Scientist: The target is a SiaC family regulatory phosphoprotein domain-containing protein from Alphaproteobacteria, possibly just one domain of it: MTNLNIVATSRTPKITFKTKAGTLLIEGESYPEDVTGFYDPVFAAVNDYLKSPDAKLDVDIKLIYFNSSSARALMELLDMMDAAGAEGARVSIRWYCDGDDDITREFAEDISADIEHISIDIFELTRDD

The starting binder is a nanobody, numbered sequentially along its chain: DVQLVESGGGLVQPGGSLRLSCAYSGSALFIISMDWYRQAPGKERELVAGIAIEGGRGADSTNYADSVKGRFTISRDSAKNTVYLQMNSLKPEDTAVYYCNALVLGRRSDENYWGQGTQVTVSS

Modelled complex:
């Protein structure tokens, strides 16, 4: 299994997937012009990784901005992880939101209420100056 | 299930102002946009103004029909439960039933919700 490393742009987040460590970081801003083209490699890499028996994945989501097409992509990714959790994968998600970002907090909470086999914990995003 | 309730319509003279409100209630995964449409007698429903809603600290994106640019302003409460349409310099041509629409993220497909409308009449 190969690591996935996508450099951030002004429109797309940094993706750091370390398959030996079992860690995935999604960080920055997400409003890609082609959301499917950007996220499909991420979906494929995560899906392949989670096919392994007893797979363990720690996910950090640190998005300071995202549009609705990215919200759909995130929902689909988390649903994929939850399905893998039903098959024995251990996935833990830390979702970081600004304290005054009610939209993102409610979105993460609503997804968390619907998933059954993985965990989502919501933290306050620490701003770097 | 999402419910939208419009208010603030009424009778106003040409050149006057009104402020419409659209209150959202219910649960949704993510509200993609909230828009104002209007339908005048004998005409098709048309988009007046819209807000695309985004997560994080980005500003919402707004758009306007050409016929209302510079006169109408769409805005929303930071709590995301209410959208407003400030209508200034009203003209008889603005007379219509105004409808609120929400486009909501769904797991299979996005879903549209509509309010029942509020009447705006611009007449001397």
């Amino acid at each position: 299994m190969t690591n996935l490393n996508i450099v951030a742009t002004s429109r797309t987040p940094k993706i750091t997937f370390k398959t030996k460590a079992g860690t995935l970081l999604i960080e920055g801003e997400s409003y890609p012009e082609d959301v499917t083209g950007f996220y499909d490699p991420v979906f494929a890499a995560v899906n392949d990784y989670l096919k392994s028996p007893d797979a363990k994945l720690d996910v950090d989501i640190k998005l300071i901005y995202f549009n609705s097409s990215s919200a759909r992509a995130l929902m689909e990714l988390l649903d994929m992880m939850d399905a893998a959790g039903a098959e024995g994968a251990r996935v833990s998600i830390r979702w970081y939101c600004d304290g005054d970002d009610d939209i993102t907090r409610e979105f993460a909470e609503d997804i968390s209420a619907d998933i059954e086999h993985i965990s989502i914990d919501i933290f306050e995003l620490t701003r770097d100056d | 299930d999402v419910q939208l309730v419009e208010s603030g319509g009424g009778l106003v003279q040409p050149g006057g102002s009104l402020r419409l409100s659209c209150a959202y209630s219910g649960s949704a995964l993510f509200i993609i946009s909230m828009d104002w449409y209007r339908q005048a007698p004998g005409k098709e429903r048309e988009l007046v103004a819209g807000i695309a809603i985004e997560g994080g600290r980005g500003a919402d994106s707004t758009n306007y029909a050409d016929s209302v640019k510079g006169r109408f302003t769409i805005s929303r409460d930071s709590a995301k439960n209410t959208v407003y349409l400030q209508m200034n310099s009203l003209k008889p041509e603005d007379t219509a039933v105004y409808y609120c629409n929400a486009l909501v993220l769904g797991r299979r497909s996005d879903e549209n919700y509509w309010g029942q409308g509020t009447q705006v009449t611009v007449s001397s």

Where does it sit?

Colleague: On a helical face of the target bearing Ala71, Met75, Ile103 and Phe107, along with Arg72 and several acidic residues. Beside it lie loops at residues 64–66 and 98–101. All structures and changes in binding here are computed, not measured. Each candidate is compared with the parent sequence, the best design so far.

Scientist: Binder Phe30, in CDR1, rests against target Phe66, Ser68, Ala71, Ile103 and Phe107. How would a version with p.Phe30Pro compare?

Colleague: Its predicted affinity is far lower, and no reliable pose emerges. Proline probably cannot fill that largely hydrophobic pocket, and it also constrains the backbone.

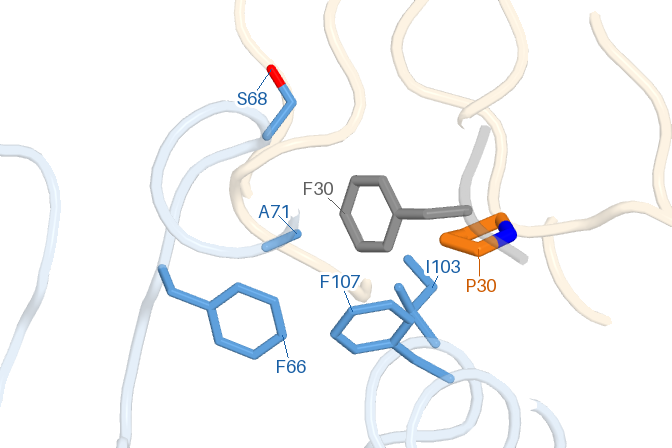
The replacement p.Phe30Pro overlaid on the parent pose near target Phe66, Ile103 and Phe107, with the old side chain gray, the new orange and the target blue. In every panel, a dashed line is a polar contact in that particular model; the description keeps to bonds found in a majority of the models.

Scientist: Binder Glu54, in CDR2, touches and hydrogen-bonds to target Tyr65. Is p.Glu54Phe together with p.Phe30Glu good or bad for binding?

Colleague: Bad, by the prediction. Phe54 takes over the pocket, while Glu30 lies near target Glu106 and Asp110, where like charges may repel. CDR2 also loses backbone hydrogen bonds to target Phe66 and Asp101. Neither replacement can be blamed alone.

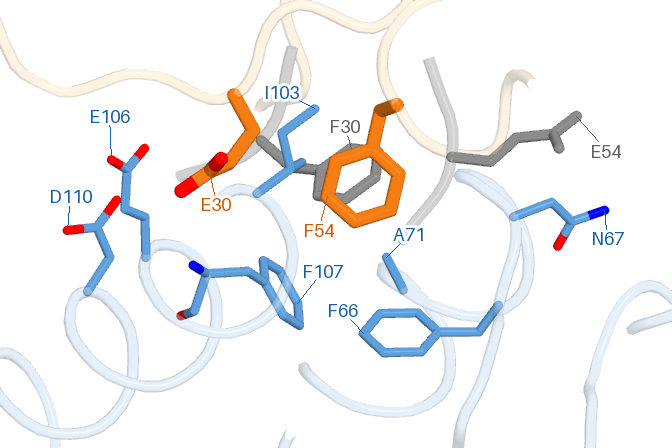
The replacements p.Phe30Glu and p.Glu54Phe near target Phe66, Glu106, Phe107 and Asp110.

Scientist: Binder Asp110, in CDR3, forms a salt bridge with target Arg72. Is p.Asp110Arg enhancing, neutral or detrimental?

Colleague: Strongly detrimental in the model, which finds no convincing placement. Reversing the charge presumably turns attraction into repulsion.

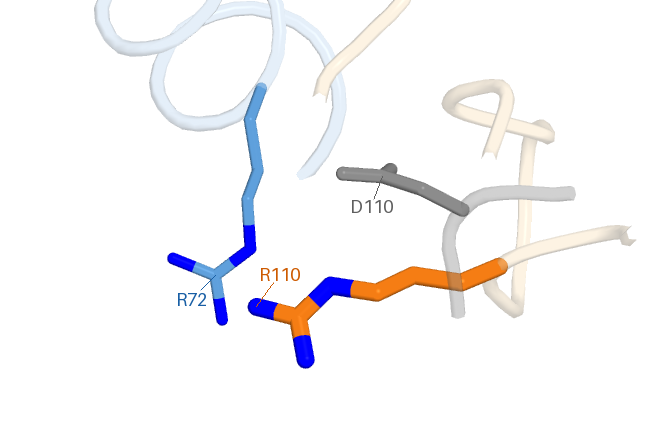
The replacement p.Asp110Arg beside target Arg72.

Scientist: Binder Leu105, also in CDR3, lies on target Ala71, Arg72 and Phe107. Is binding worse after p.Leu105Asp?

Colleague: Yes, it is predicted to be much worse, with the pose left uncertain. Burying a carboxylate against mostly nonpolar surface is probably too costly, even near an arginine.

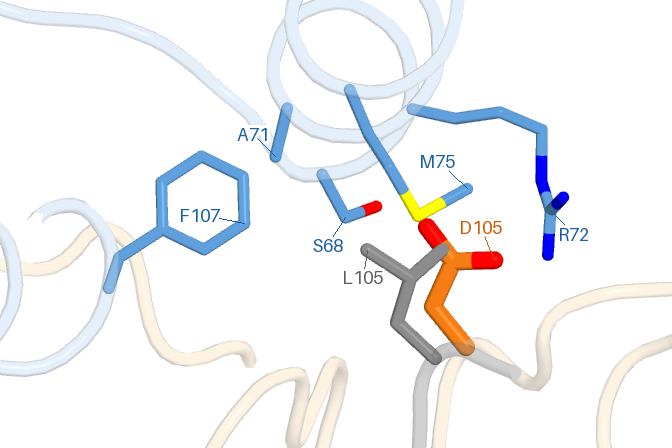
The replacement p.Leu105Asp overlaid on the parent pose near target Ala71, Arg72 and Phe107.

Scientist: Binder Arg57 and Gly106 hydrogen-bond through their backbones to target Ile64 and Arg72, respectively. Do p.Arg57Ile and p.Gly106Ser together gain affinity?

Colleague: Yes, computed affinity improves, and this becomes the parent sequence. Ile57 settles against target Asp98, Asp100 and Asp101, while Ser106 keeps the bond to Arg72. Closer packing on that loop may help, but the credit belongs to the pair.

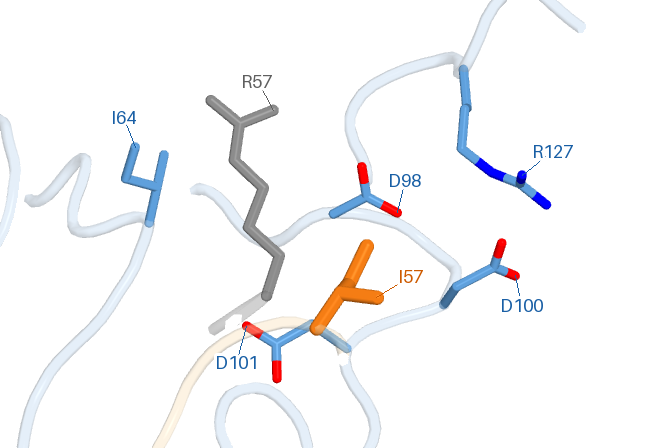
The replacement p.Arg57Ile with target Ile64, Asp98, Asp100 and Asp101.

Scientist: Binder Ile32, in CDR1, touches target Ser68. What would you expect from p.Ile32Gln?

Colleague: Expect much weaker binding; the complex has no dependable geometry. A compact hydrophobic side chain may fit here better than a longer, polar one.

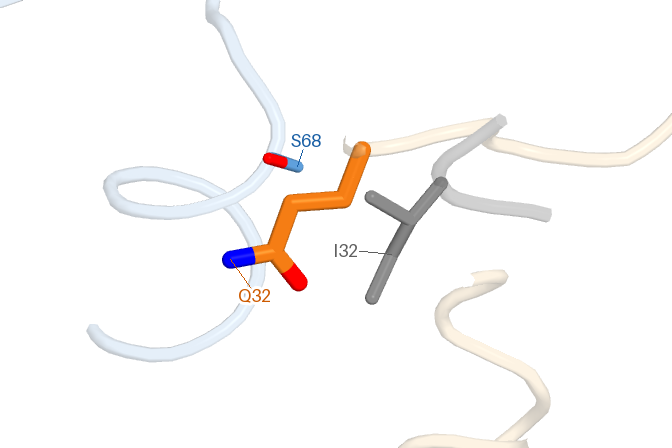
The replacement p.Ile32Gln beside target Ser68.

Scientist: Binder Arg107, in CDR3, lies on target Met75 and forms salt bridges with Asp79 and Asp114. Imagine p.Arg107Gly combined with p.Phe30Trp in the pocket. How does affinity compare?

Colleague: It is predicted to be far lower, without a credible pose. Glycine cannot make those salt bridges and tryptophan may crowd the pocket, but their effects cannot be separated.

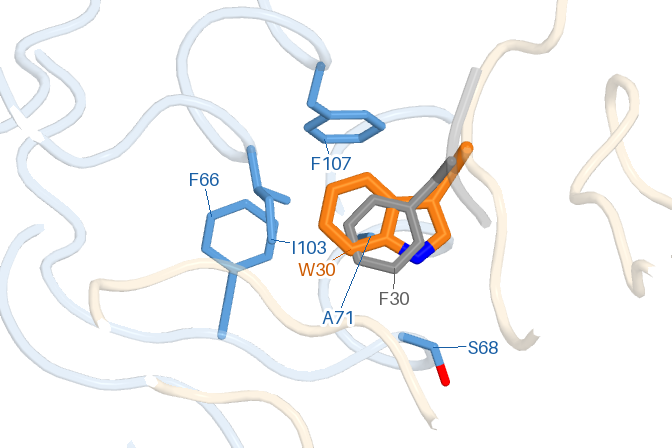
The replacement p.Phe30Trp among target Phe66, Ala71, Ile103 and Phe107.

Scientist: Is p.Arg107Tyr alone, at that same salt-bridging position, good or bad?

Colleague: Very bad for modelled binding. Tyrosine still touches target Met75 and hydrogen-bonds to Asp79, but the nanobody shifts, and its Leu29, Ile32 and Ile53 lose contacts. Binder Arg108 picks up Asp79, apparently without compensating. Positive charge at 107 seems important.

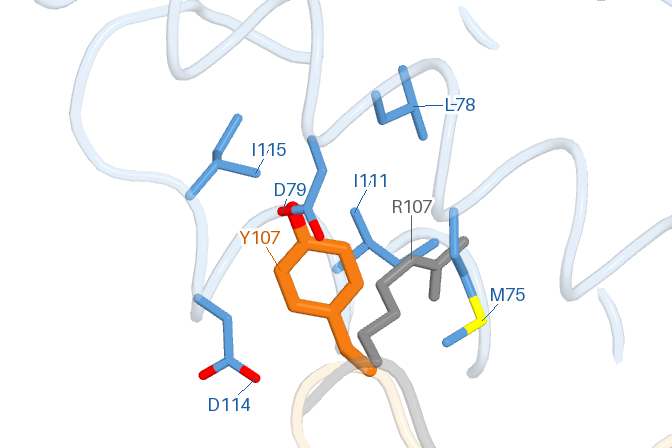
The replacement p.Arg107Tyr near target Met75, Asp79 and Asp114, with the old binder overlaid on the new pose.

Scientist: Binder Ala28, in CDR1, only grazes target Asp110. How would you classify p.Ala28Tyr?

Colleague: As enhancing, in the prediction, so Tyr28 joins the parent sequence. It merely brushes target Glu106 and Asp110, and such light contacts don't explain the gain.

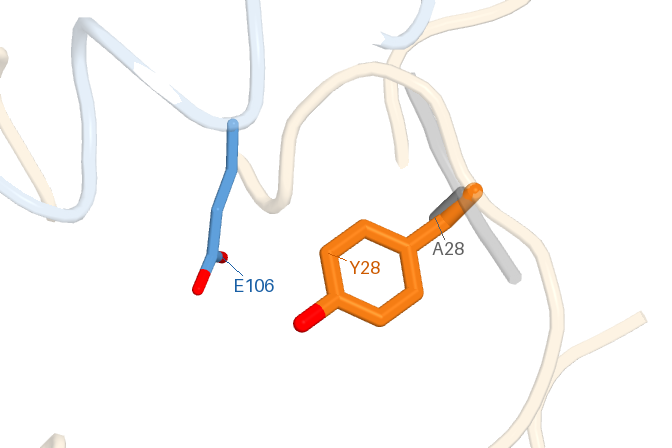
The replacement p.Ala28Tyr beside target Glu106.

Scientist: Binder Leu29 sits against target Asp110 and Ile111. Is binding worse with p.Leu29Phe?

Colleague: Yes, it is computed to be worse, although the ring also reaches target Met75, Phe107 and Asp114. Leucine's shape may simply fit better; broader contact need not help.

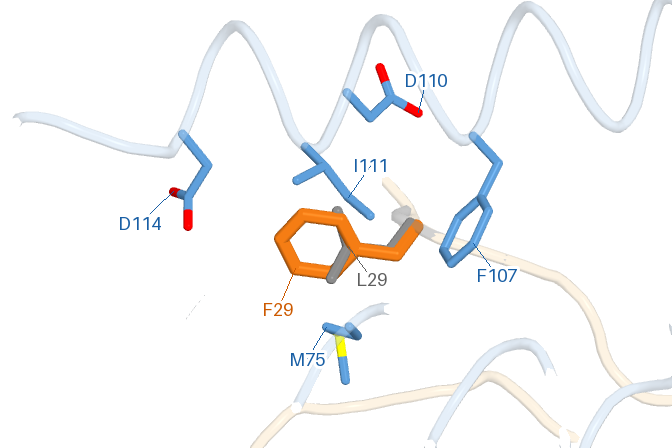
The replacement p.Leu29Phe among target Met75, Phe107, Asp110, Ile111 and Asp114.

Scientist: Binder Ile32 meets target Ser68, and binder Ser106 has its backbone bond to target Arg72. Do p.Ile32Thr and p.Ser106Asp together raise affinity?

Colleague: No, they reduce predicted affinity. Both contacts persist, leaving the cause unclear, though the result fits a preference for nonpolar character at 32.

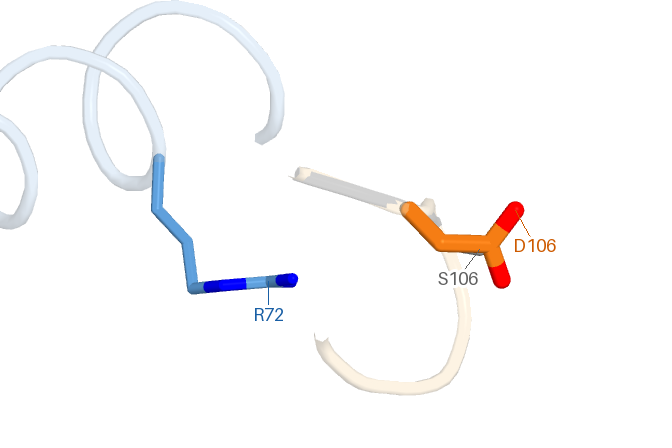
The replacement p.Ser106Asp beside target Arg72.

Scientist: Binder Tyr28 skims target Glu106 and Asp110. What should p.Tyr28Trp do?

Colleague: Expect much weaker binding. Tryptophan only skims Asp110, and binder Ser106 loses its bond to target Arg72. The bulkier ring may disturb the neighbouring loop.

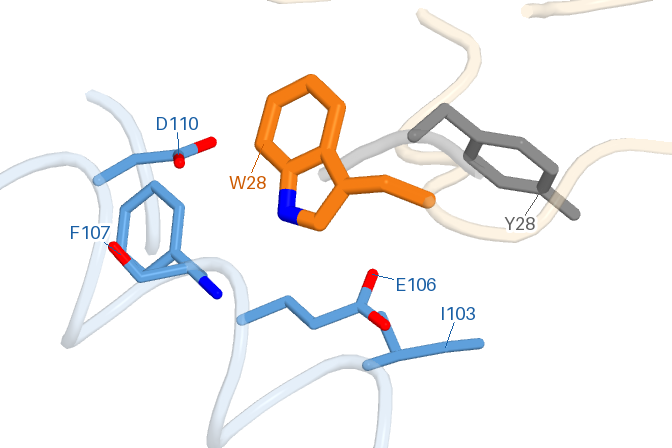
The replacement p.Tyr28Trp near target Glu106 and Asp110, with the old binder overlaid on the new pose.

Scientist: Binder Ile57 lies along target Asp98, Asp100 and Asp101, with a backbone bond to Tyr65. How would a candidate with p.Ile57Arg and, at the lightly touching position, p.Tyr28Ala compare?

Colleague: Its modelled affinity is far lower. Arg57 regains the backbone bond to target Ile64 but gives up the packing, and makes no salt bridge with those aspartates. Ala28 just grazes target Asp110. This supports keeping Tyr28 and Ile57, without apportioning the loss.

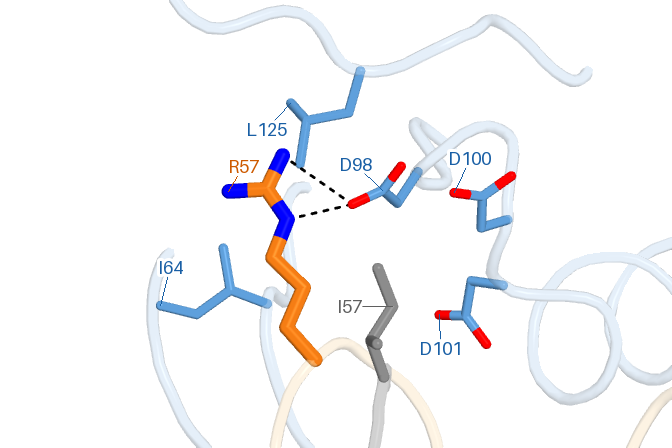
The replacement p.Ile57Arg with target Ile64, Asp98, Asp100 and Asp101.

Scientist: Back to binder Leu29, against target Asp110 and Ile111. Good or bad: p.Leu29Lys?

Colleague: Very bad, the prediction says. The nanobody moves, lysine scarcely reaches target Ile103, and CDR2 loses bonds to target Phe66 and Asp101. Despite the nearby acids, this spot seems to need a fitted hydrophobic group.

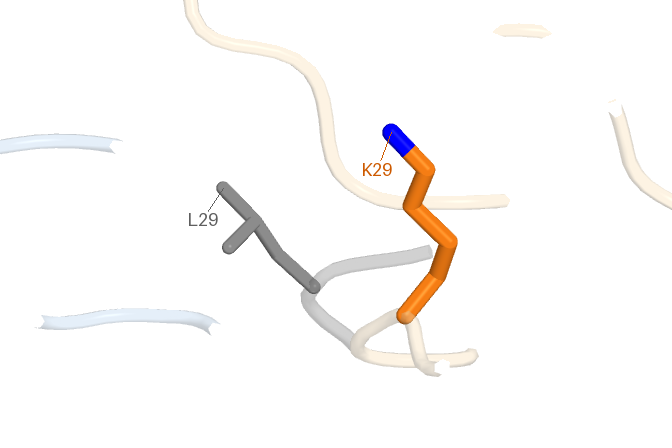
The replacement p.Leu29Lys, with the old binder overlaid on the new pose.

Scientist: In the current parent sequence, Glu54 rests on target Asn67. Is p.Glu54Gly enhancing, neutral or detrimental?

Colleague: It is predicted to be enhancing, and is carried forward. Glycine makes only faint contact with target Phe66 and Ile103. It may let CDR2 turn more easily, or help by removing negative charge near an acidic surface.

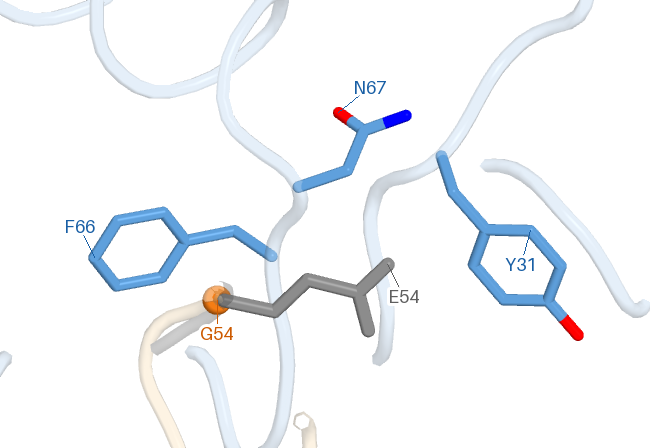
The replacement p.Glu54Gly near target Tyr31, Phe66 and Asn67.

Scientist: Binder Leu105 now contacts target Ala71, Arg72, Met75 and Phe107. Does p.Leu105Phe make binding worse?

Colleague: Yes, far worse in the model. The ring touches the same residues, so contacts alone don't explain it. Taken with the aspartate result, it suggests that both shape and hydrophobicity matter.

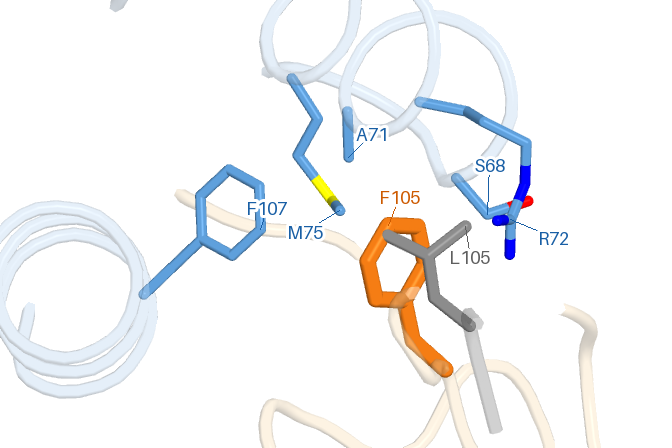
The replacement p.Leu105Phe among target Ala71, Arg72, Met75 and Phe107.

Scientist: Binder Gly55 shares a backbone hydrogen bond with target Phe66. Does p.Gly55Asp gain affinity?

Colleague: No, computed affinity falls sharply. Aspartate bonds to target Asn67 instead, the pose changes, and binder Leu29, Ile32 and Ile53 lose contacts. The original backbone pairing probably leaves little room for a side chain.

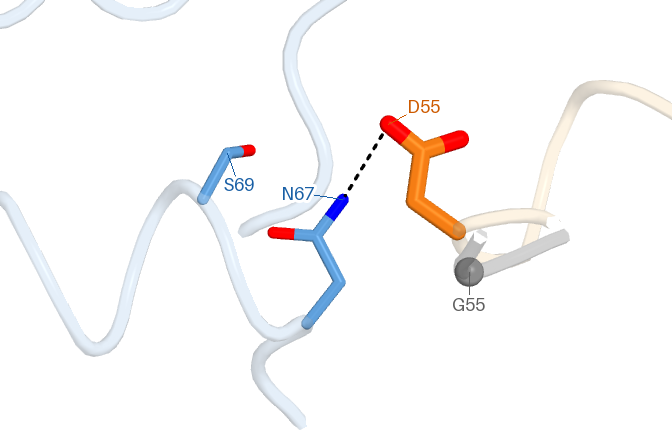
The replacement p.Gly55Asp near target Asn67 and Ser69, with the old binder overlaid on the new pose.

Scientist: Which design is best overall?

Colleague: The one carrying p.Ala28Tyr, p.Glu54Gly, p.Arg57Ile and p.Gly106Ser. It is predicted to bind far better than the start, with a confidently modelled interface: DVQLVESGGGLVQPGGSLRLSCAYSGSYLFIISMDWYRQAPGKERELVAGIAIGGGIGADSTNYADSVKGRFTISRDSAKNTVYLQMNSLKPEDTAVYYCNALVLSRRSDENYWGQGTQVTVSS

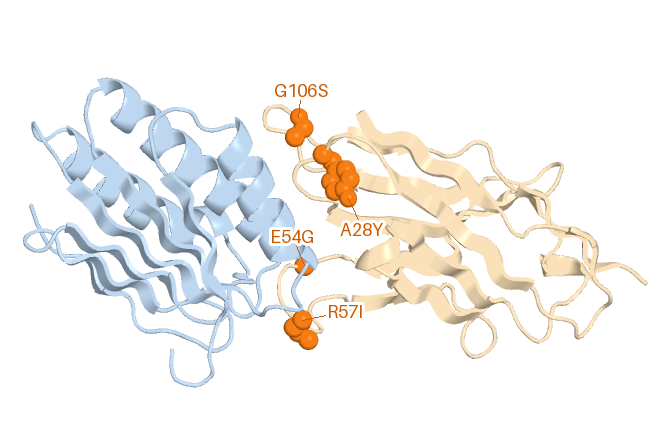
The final complex, with the target pale blue, the binder pale orange and the changed side chains as orange spheres.

Scientist: So what does this target want from a binder?

Colleague: The predictions favor closely fitted hydrophobic side chains on its helical face: binder Phe30 in the pocket by target Phe66, Ile103 and Phe107, flanked by binder Leu29, Ile32 and Leu105. They also favor complementary charges, with binder Arg107 facing target Asp79 and Asp114, and binder Asp110 facing target Arg72.

In CDR2, they prefer glycine at 54 and 55, with the backbone of 55 paired to target Phe66. Binder Tyr28 helps for unclear reasons, and Ile57 and Ser106 are supported as a pair. Avoid charged or polar groups at the hydrophobic positions, aromatic rings in place of the two leucines, tryptophan at 28, and replacements that break the salt bridges.